How can a small protein cover an oily patch of surface without stranding the charged groups around it? Nonpolar side chains benefit from being hidden from water, while buried polar groups need new partners. The site here, on a putative response regulator from Streptomyces, contains both kinds, and the binder is a helical miniprotein of 71 residues.

Target sequence: MEATSTGKSRNPVPDPSVTVSVHGPDPLARAGVVRHLDQQPSVELTHRTGTVAVMLAERLDARAGAELRHLVRGGRQRVVLVAGELREAELLTVMEYGVRAVLWQHRTTPRRLLRAVHRAARAERGEPCGVDRRLTDLFPR

Starting binder: MIETISDKEFKIELRKAFSKKNSKDAIKQILFFLRFLFPDEVFEKIAEKMKTATNYEDVLKAVQEVEEEEN

Predicted complex (target, then binder):
Amino acid sequence: MEATSTGKSRNPVPDPSVTVSVHGPDPLARAGVVRHLDQQPSVELTHRTGTVAVMLAERLDARAGAELRHLVRGGRQRVVLVAGELREAELLTVMEYGVRAVLWQHRTTPRRLLRAVHRAARAERGEPCGVDRRLTDLFPR
Amino acid sequence: MIETISDKEFKIELRKAFSKKNSKDAIKQILFFLRFLFPDEVFEKIAEKMKTATNYEDVLKAVQEVEEEEN
């Protein structure tokens, strides 16, 4: 009967900063994300391997795909992909790579990105990839 | 006036976007960046003016016009 459940969590967690690296071929997209995350006390940006890697790719061309595969390789980082256009086959491929979240560029706000970063950092229990609920935006009629 | 740390860098990257991509792709990337700079209400006004933008100057004009309305 009652399916909602959400107890509010009252754990006052001292929030260690999440180490984040930002990747992708588009300098403006990176600059916007870097600027936002640099302002967040809960995030520490790095040029090296962090806990979370944010990959920005308007299109998943061969170069972006290779970079994405490199980022997920070995399981060292939790990857959040912010994507512009993915065909269904490309989305399935990305999920098989093991990215922790896929966000759609046109729906990604600073708040949503920060939330996805923290969720990815916590996703340790074999939690499946989080994909934005608007999958129908990928399959126009 | 844009009060960003990198106003000079913004203009440089804006020009690069238009030089490397067709206008539609450049505009999409610029909109993603601008969403991270402005409150939602301000961003939506800029985005509306950018619907007809095709070049660097159109984008700067759209941002400038919305900033003037804010004052």

All structures and outcomes here are model predictions, and experiments might show something different. Each trial makes replacements in the parent, the best binder so far, and is compared with it.

## Trial 1: Positions 29 and 36

What do Gln29Lys and Phe36Met do in the binder's second helix? Predicted binding is essentially unchanged, and the parent stays. Lys29 gives up glutamine's hydrogen bond to target Asp26. Met36 covers much the same surface as phenylalanine, including target Gly32, Val33, His36 and Pro110, while trading Leu113 for Thr108. A flexible nonpolar chain seems able to stand in for this ring.

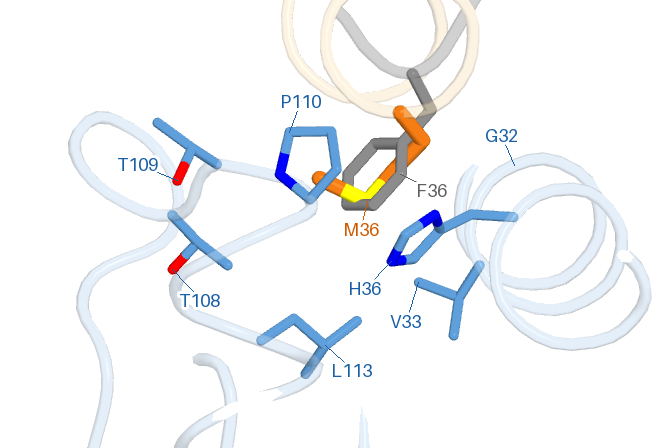
Phe36Met near target Gly32, Val33, His36 and Pro110, with the old side chain gray, the new one orange and the target's residues blue. In every panel, a dashed line is a polar contact in that particular model; a bond that most other predictions lack is treated as absent in the text.

## Trial 2: Positions 32 and 36

How does the same helix fare with Phe32His and Phe36Asn? The predicted loss is large, and the model cannot place the binder with confidence. In the parent, binder Phe32 lies against target Ala29, Val33 and Val82, with Phe36 covering the adjoining patch. Polar groups probably suit these surfaces poorly, though either replacement could be responsible.

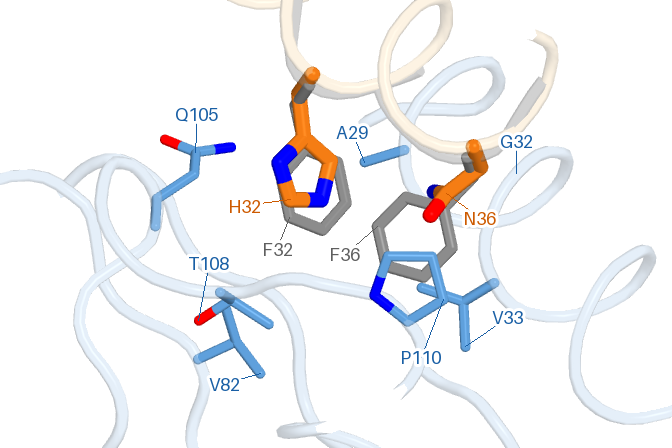
Phe32His and Phe36Asn laid onto the parent's pose, near target Val33, Val82 and Pro110.

## Trial 3: Positions 13 and 36

What follows from Glu13Phe, in the first helix, with Phe36Gln? This variant is far less likely to bind, by the model, and has no reliable pose. The parent's Glu13 rests on target Leu28. Glutamine is about as long as the methionine tolerated at binder position 36, so its polarity is a suspect, but the new ring at 13 may also interfere.

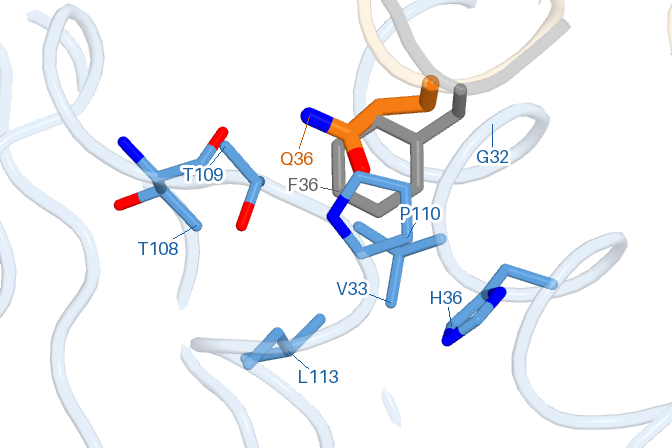
Phe36Gln laid onto the parent's pose, near target Gly32, Val33, His36 and Pro110.

## Trial 4: Positions 1 and 37

What happens with Met1His at the binder's tip and Leu37Thr in the second helix? Predicted binding is improved, and both are carried forward. Neither residue at binder position 1 makes steady contact, and the smaller Thr37 only grazes target Arg35, which leucine lay against. These contacts do not explain the gain.

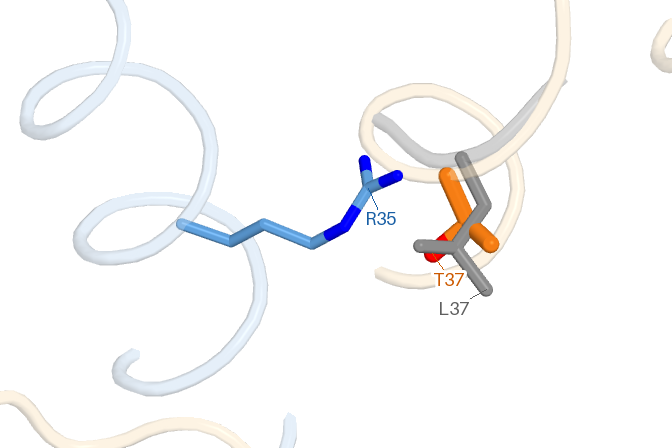
Leu37Thr beside target Arg35.

## Trial 5: Positions 33 and 36

How do Phe33Tyr and Phe36Met work together? They bring a predicted gain and define the new parent. Binder Tyr33 keeps the old ring's contacts with target Leu28, Ala31 and Gly32. Met36 leaves target Val33 and Leu113 but reaches Thr108, and the neighboring binder Phe32 now meets target Leu56. The helix may settle more snugly, although neither replacement can take the credit alone.

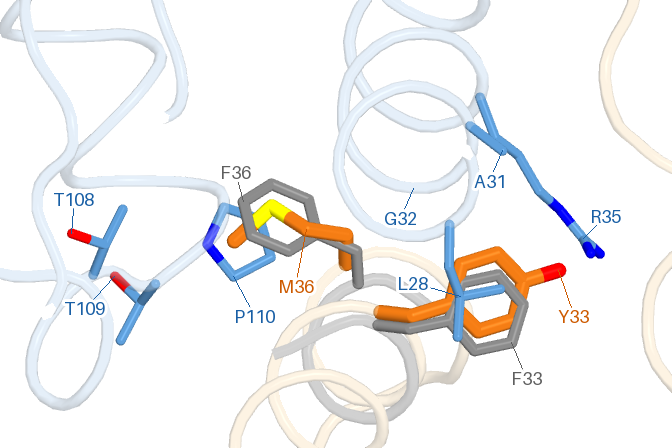
Phe33Tyr and Phe36Met near target Leu28, Ala31, Gly32 and Pro110.

## Trial 6: The opening loop and second helix

What comes of combining Ile2Pro, Glu3Asp, Tyr33Val and Arg35Gln? The binder is more likely to bind, by the model, and all four are kept. In its opening loop, Asp3 forms a salt bridge with target Arg30 that glutamate did not. Pro2 holds only target His47 of isoleucine's former partners, but binder His1 picks up target Leu45.

In the helix, binder Val33 keeps target Leu28 and swaps Ala31 and Gly32 for Ala29. Gln35 rests on target Pro110, giving up arginine's hydrogen bond to the His106 backbone. The new charge pair is a plausible contributor, but it is not tested alone.

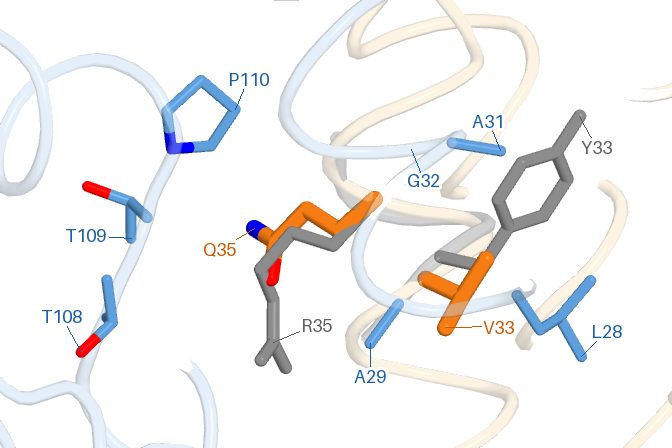
Tyr33Val and Arg35Gln near target Leu28, Ala29, Thr109 and Pro110.

## Trial 7: Positions 32 and 35

What is the effect of Phe32Leu with Gln35Leu? Predicted binding is sharply reduced, with no dependable pose. The parent's Phe32 spans target Val33, Leu56, Val82, Gln105 and Thr108, while its Gln35 touches Pro110. Leucine is nonpolar but lacks the broad, flat ring, so shape may matter at 32. Losing the amide at 35 could also be costly.

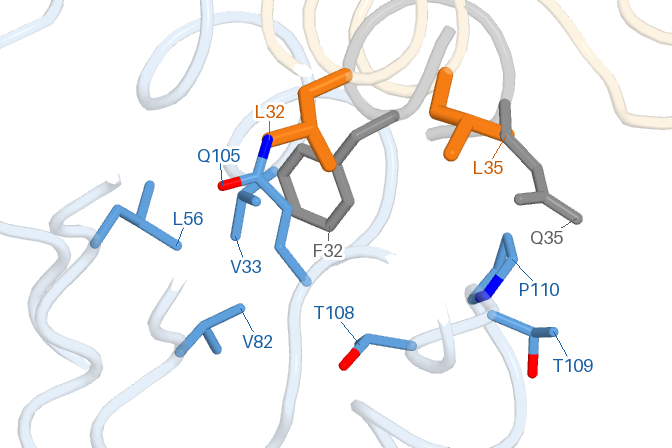
Phe32Leu and Gln35Leu laid onto the parent's pose, near target Leu56, Val82 and Pro110.

## Trial 8: Positions 2 and 3

How does the opening loop respond to Pro2Lys and Asp3Val? The result is a predicted loss, so the parent stands. Binder Val3 still touches target Val34 but cannot pair with Arg30. Lys2 only brushes target His47, and binder His1 leaves target Leu45. Removing both the acid and proline's stiffness probably loosens the loop.

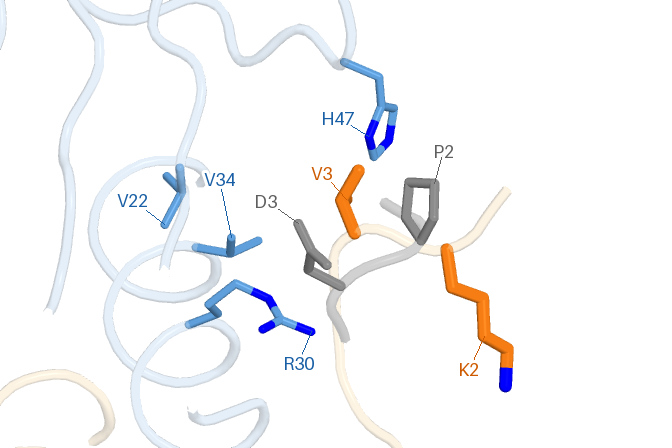
Pro2Lys and Asp3Val near target Arg30, Val34 and His47.

## Trial 9: Positions 35 and 36

What about Gln35Met and Met36Leu in the second helix? By the model, binding becomes much less likely. Binder Met35 adds target Thr108 and Thr109 to its contact with Pro110, while Leu36 loses those threonines and Leu113. Shorter, branched leucine may lack the reach of methionine or phenylalanine, and extra packing next door evidently does not rescue the pair.

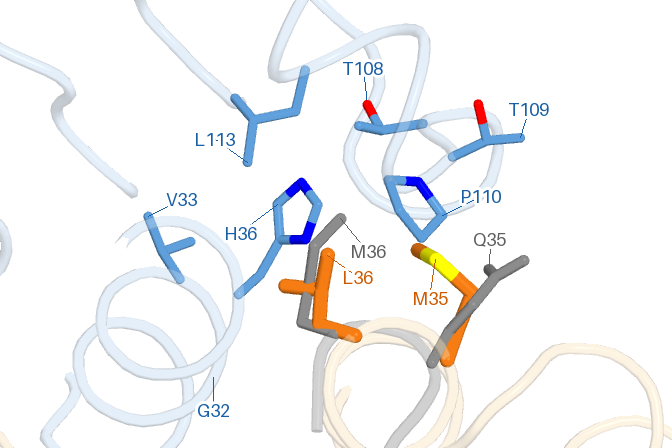
Gln35Met and Met36Leu near target Thr108, Thr109, Pro110 and Leu113.

## Trial 10: Across two helices

Where do Glu13Asp, Leu14Ala, Lys28Ala and Phe32Leu leave the binder? They cause a large predicted loss, and its placement becomes uncertain. The parent's Leu14 and Lys28 have only glancing contacts, whereas its Glu13 lies on target Pro27 and Leu28 and its Phe32 is extensively packed. Shrinking those last two is the likelier cause, though the other replacements might weaken the fold.

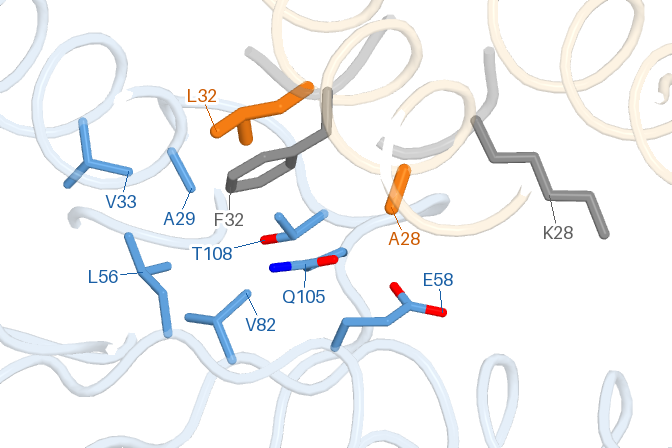
Phe32Leu and Lys28Ala near target Val33, Leu56, Val82 and Gln105.

## Trial 11: Positions 1 and 13

What results from His1Met and Glu13Leu? Predicted binding is greatly reduced. Binder Leu13 keeps target Pro27 and Leu28 and removes a negative charge near Asp26, which looks harmless. Met1 retains target Leu45 and makes a backbone hydrogen bond to His47 but leaves Val34, and binder Asp3 loses its salt bridge to target Arg30. The disturbed loop may explain the loss, though an effect of Leu13 cannot be excluded.

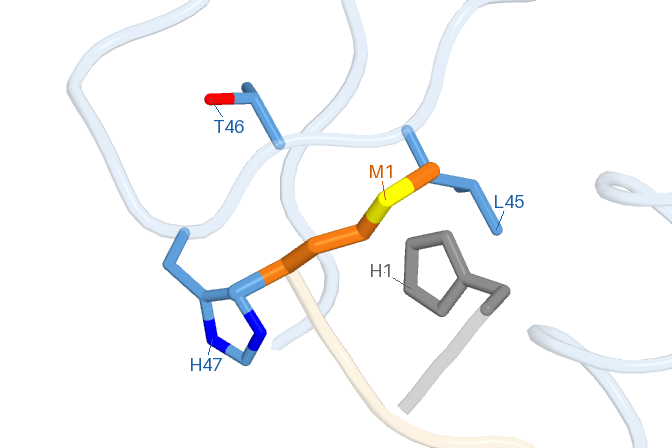
His1Met, with the old binder laid onto the new pose, near target Leu45, Thr46 and His47.

## Trial 12: Positions 5 and 29

What changes with Ile5Leu, in the opening loop, and Gln29Lys? There is a predicted gain, and this becomes the parent. Binder Leu5 keeps target Ala31 and adds Leu28. Lys29 turns a hydrogen bond with target Asp26 into a salt bridge, a natural match of charges. The same lysine made no such bridge in trial 1, so its value probably depends on its surroundings.

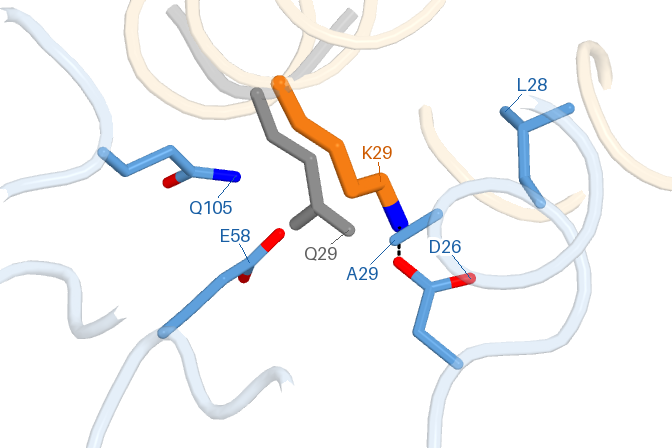
Gln29Lys near target Asp26, Leu28 and Glu58.

## Trial 13: Positions 2 and 37

How do Pro2Val and Thr37Ser compare with the parent? The variant is less likely to bind, by the model. Binder Val2 gains target Val34 and Leu45, but binder His1 loses those same partners, and Asp3 lies less closely against target Arg30. Ser37 still touches target Arg35 but lacks threonine's hydrogen bond to its backbone. Either the rearranged loop or the missing bond could account for this.

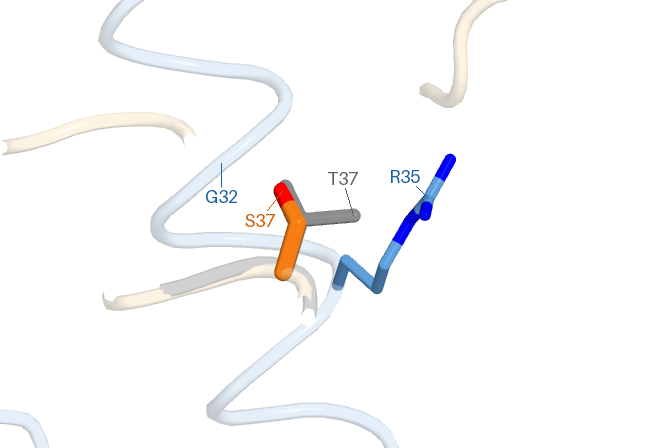
Thr37Ser near target Gly32 and Arg35.

## Trial 14: Positions 29 and 32

What do Lys29Trp and Phe32Ser bring to the second helix? A large predicted loss follows, and no trustworthy pose emerges. Tryptophan cannot reproduce lysine's salt bridge with target Asp26, and little, polar serine cannot cover target Val33, Leu56 and Val82 as phenylalanine does. A new ring one turn away apparently offers no substitute.

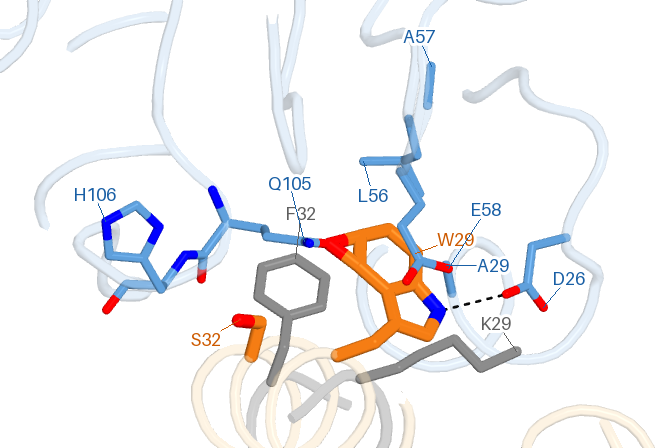
Lys29Trp and Phe32Ser laid onto the parent's pose, near target Asp26, Leu56 and Gln105.

## Trial 15: Positions 4, 14 and 33

How does the binder fare with Thr4Met, Leu14Val and Val33Tyr? Predicted binding is improved, and all three pass into the parent. Binder Met4 lies against target Val34 and Asp38, where threonine only skimmed Val34. Val14 gives up a faint contact with target Leu28. Tyr33 again covers target Ala31 and Gly32 as well as Leu28, their small size leaving room for a ring. Broader packing may help, but position 33 has now moved both ways in successful combinations, so tyrosine's own contribution is unclear.

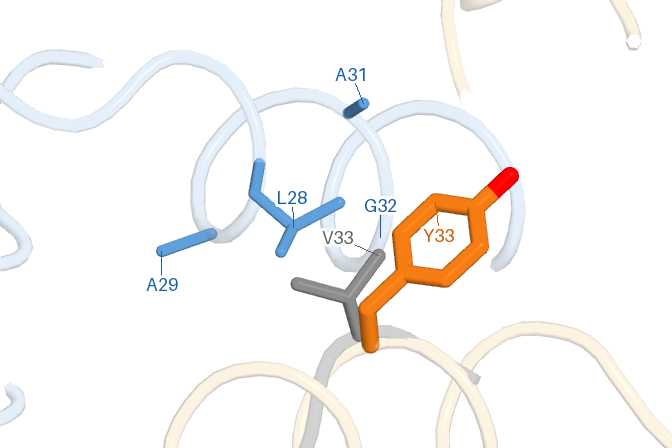
Val33Tyr near target Leu28, Ala29, Ala31 and Gly32.

## Trial 16: Positions 3, 13, 38 and 67

What is the outcome of Asp3Thr, Glu13Arg, Phe38Leu and Glu67Asn? Binding is far less likely, by the model, and the pose shifts. Binder Thr3 loses aspartate's hold on target Arg30 and Val34, and His1 detaches too. Arg13 keeps target Leu28 but not Pro27. Binder positions 38 and 67 make no steady contact before or after. Release of the opening loop is a plausible cause, despite a new salt bridge between binder Lys28 and target Glu85.

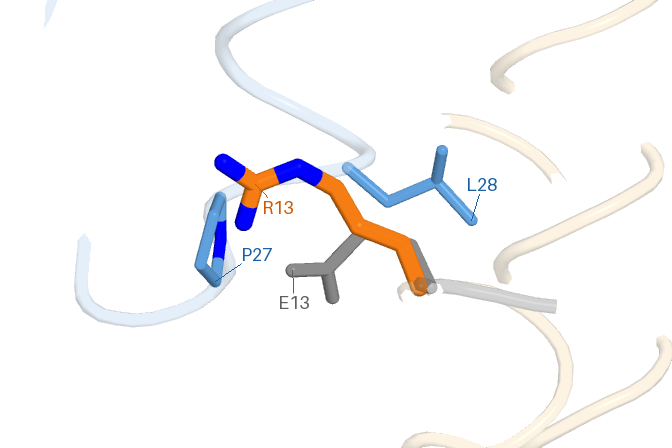
Glu13Arg near target Pro27 and Leu28.

## Trial 17: Positions 7 and 63

What do Asp7Leu and Val63Ile, in the first and fourth helices, contribute? They make no appreciable difference to predicted binding, and the parent is retained. Neither position steadily touches the target before or after, which probably explains the indifference.

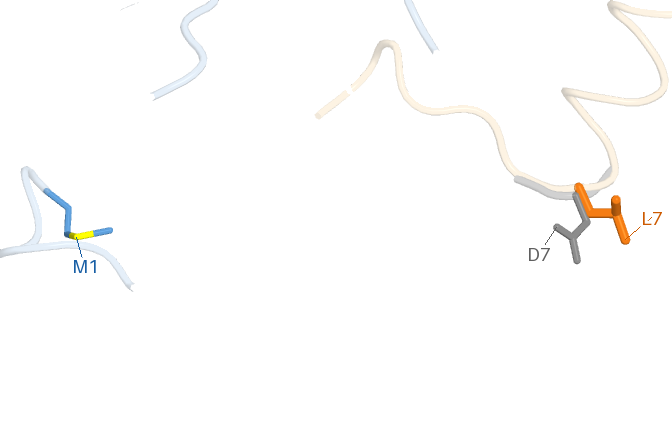
Asp7Leu on the binder, with target Met1 drawn.

## The resulting design

The best design comes from trial 15 and carries the gains of trials 4, 5, 6 and 12. By the model, it is far more likely to bind than the starting binder, and its interface is predicted with confidence.

Final binder: HPDMLSDKEFKIEVRKAFSKKNSKDAIKKILFYLQMTFPDEVFEKIAEKMKTATNYEDVLKAVQEVEEEEN

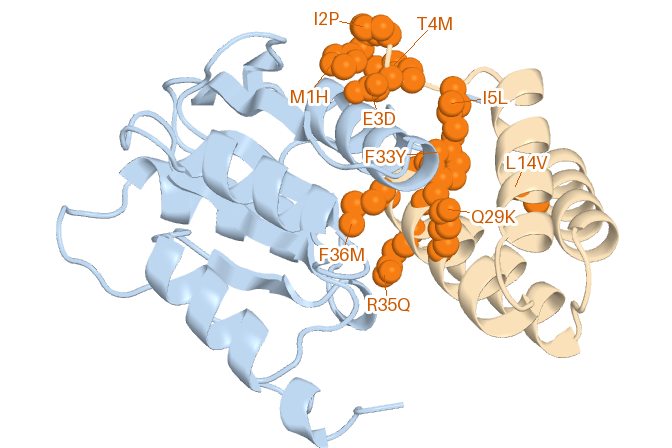
The whole final complex, with the target pale blue, the binder pale orange and the side chains that differ from the start as orange spheres.

## What this target wants

The predictions favor a helix that lays nonpolar side chains across the site. Binder position 32 appears to need phenylalanine against target Val33, Leu56 and Val82. Position 36 accepts methionine or phenylalanine over target Gly32, His36 and Pro110. Position 33, beside target Leu28, is more forgiving, taking tyrosine, phenylalanine or valine.

Around this center, the predictions favor complementary charges: binder Asp3 with target Arg30, Lys29 with target Asp26 and, in the final model, Lys21 with target Glu58. The binder's opening loop adds His1 and Pro2 at target His47, Met4 on target Val34, and Leu5 on target Leu28 and Ala31. Gln35 and Thr37 supply polar side chains along the helix.

The predictions argue against smaller or polar residues at binder position 32, amides or leucine at 36, and changes that pull Asp3 from its partner. Glu13 and Gln35 are also best retained, since every variant replacing either shows a large predicted loss. Because replacements always come in groups, these preferences remain inferences about individual positions.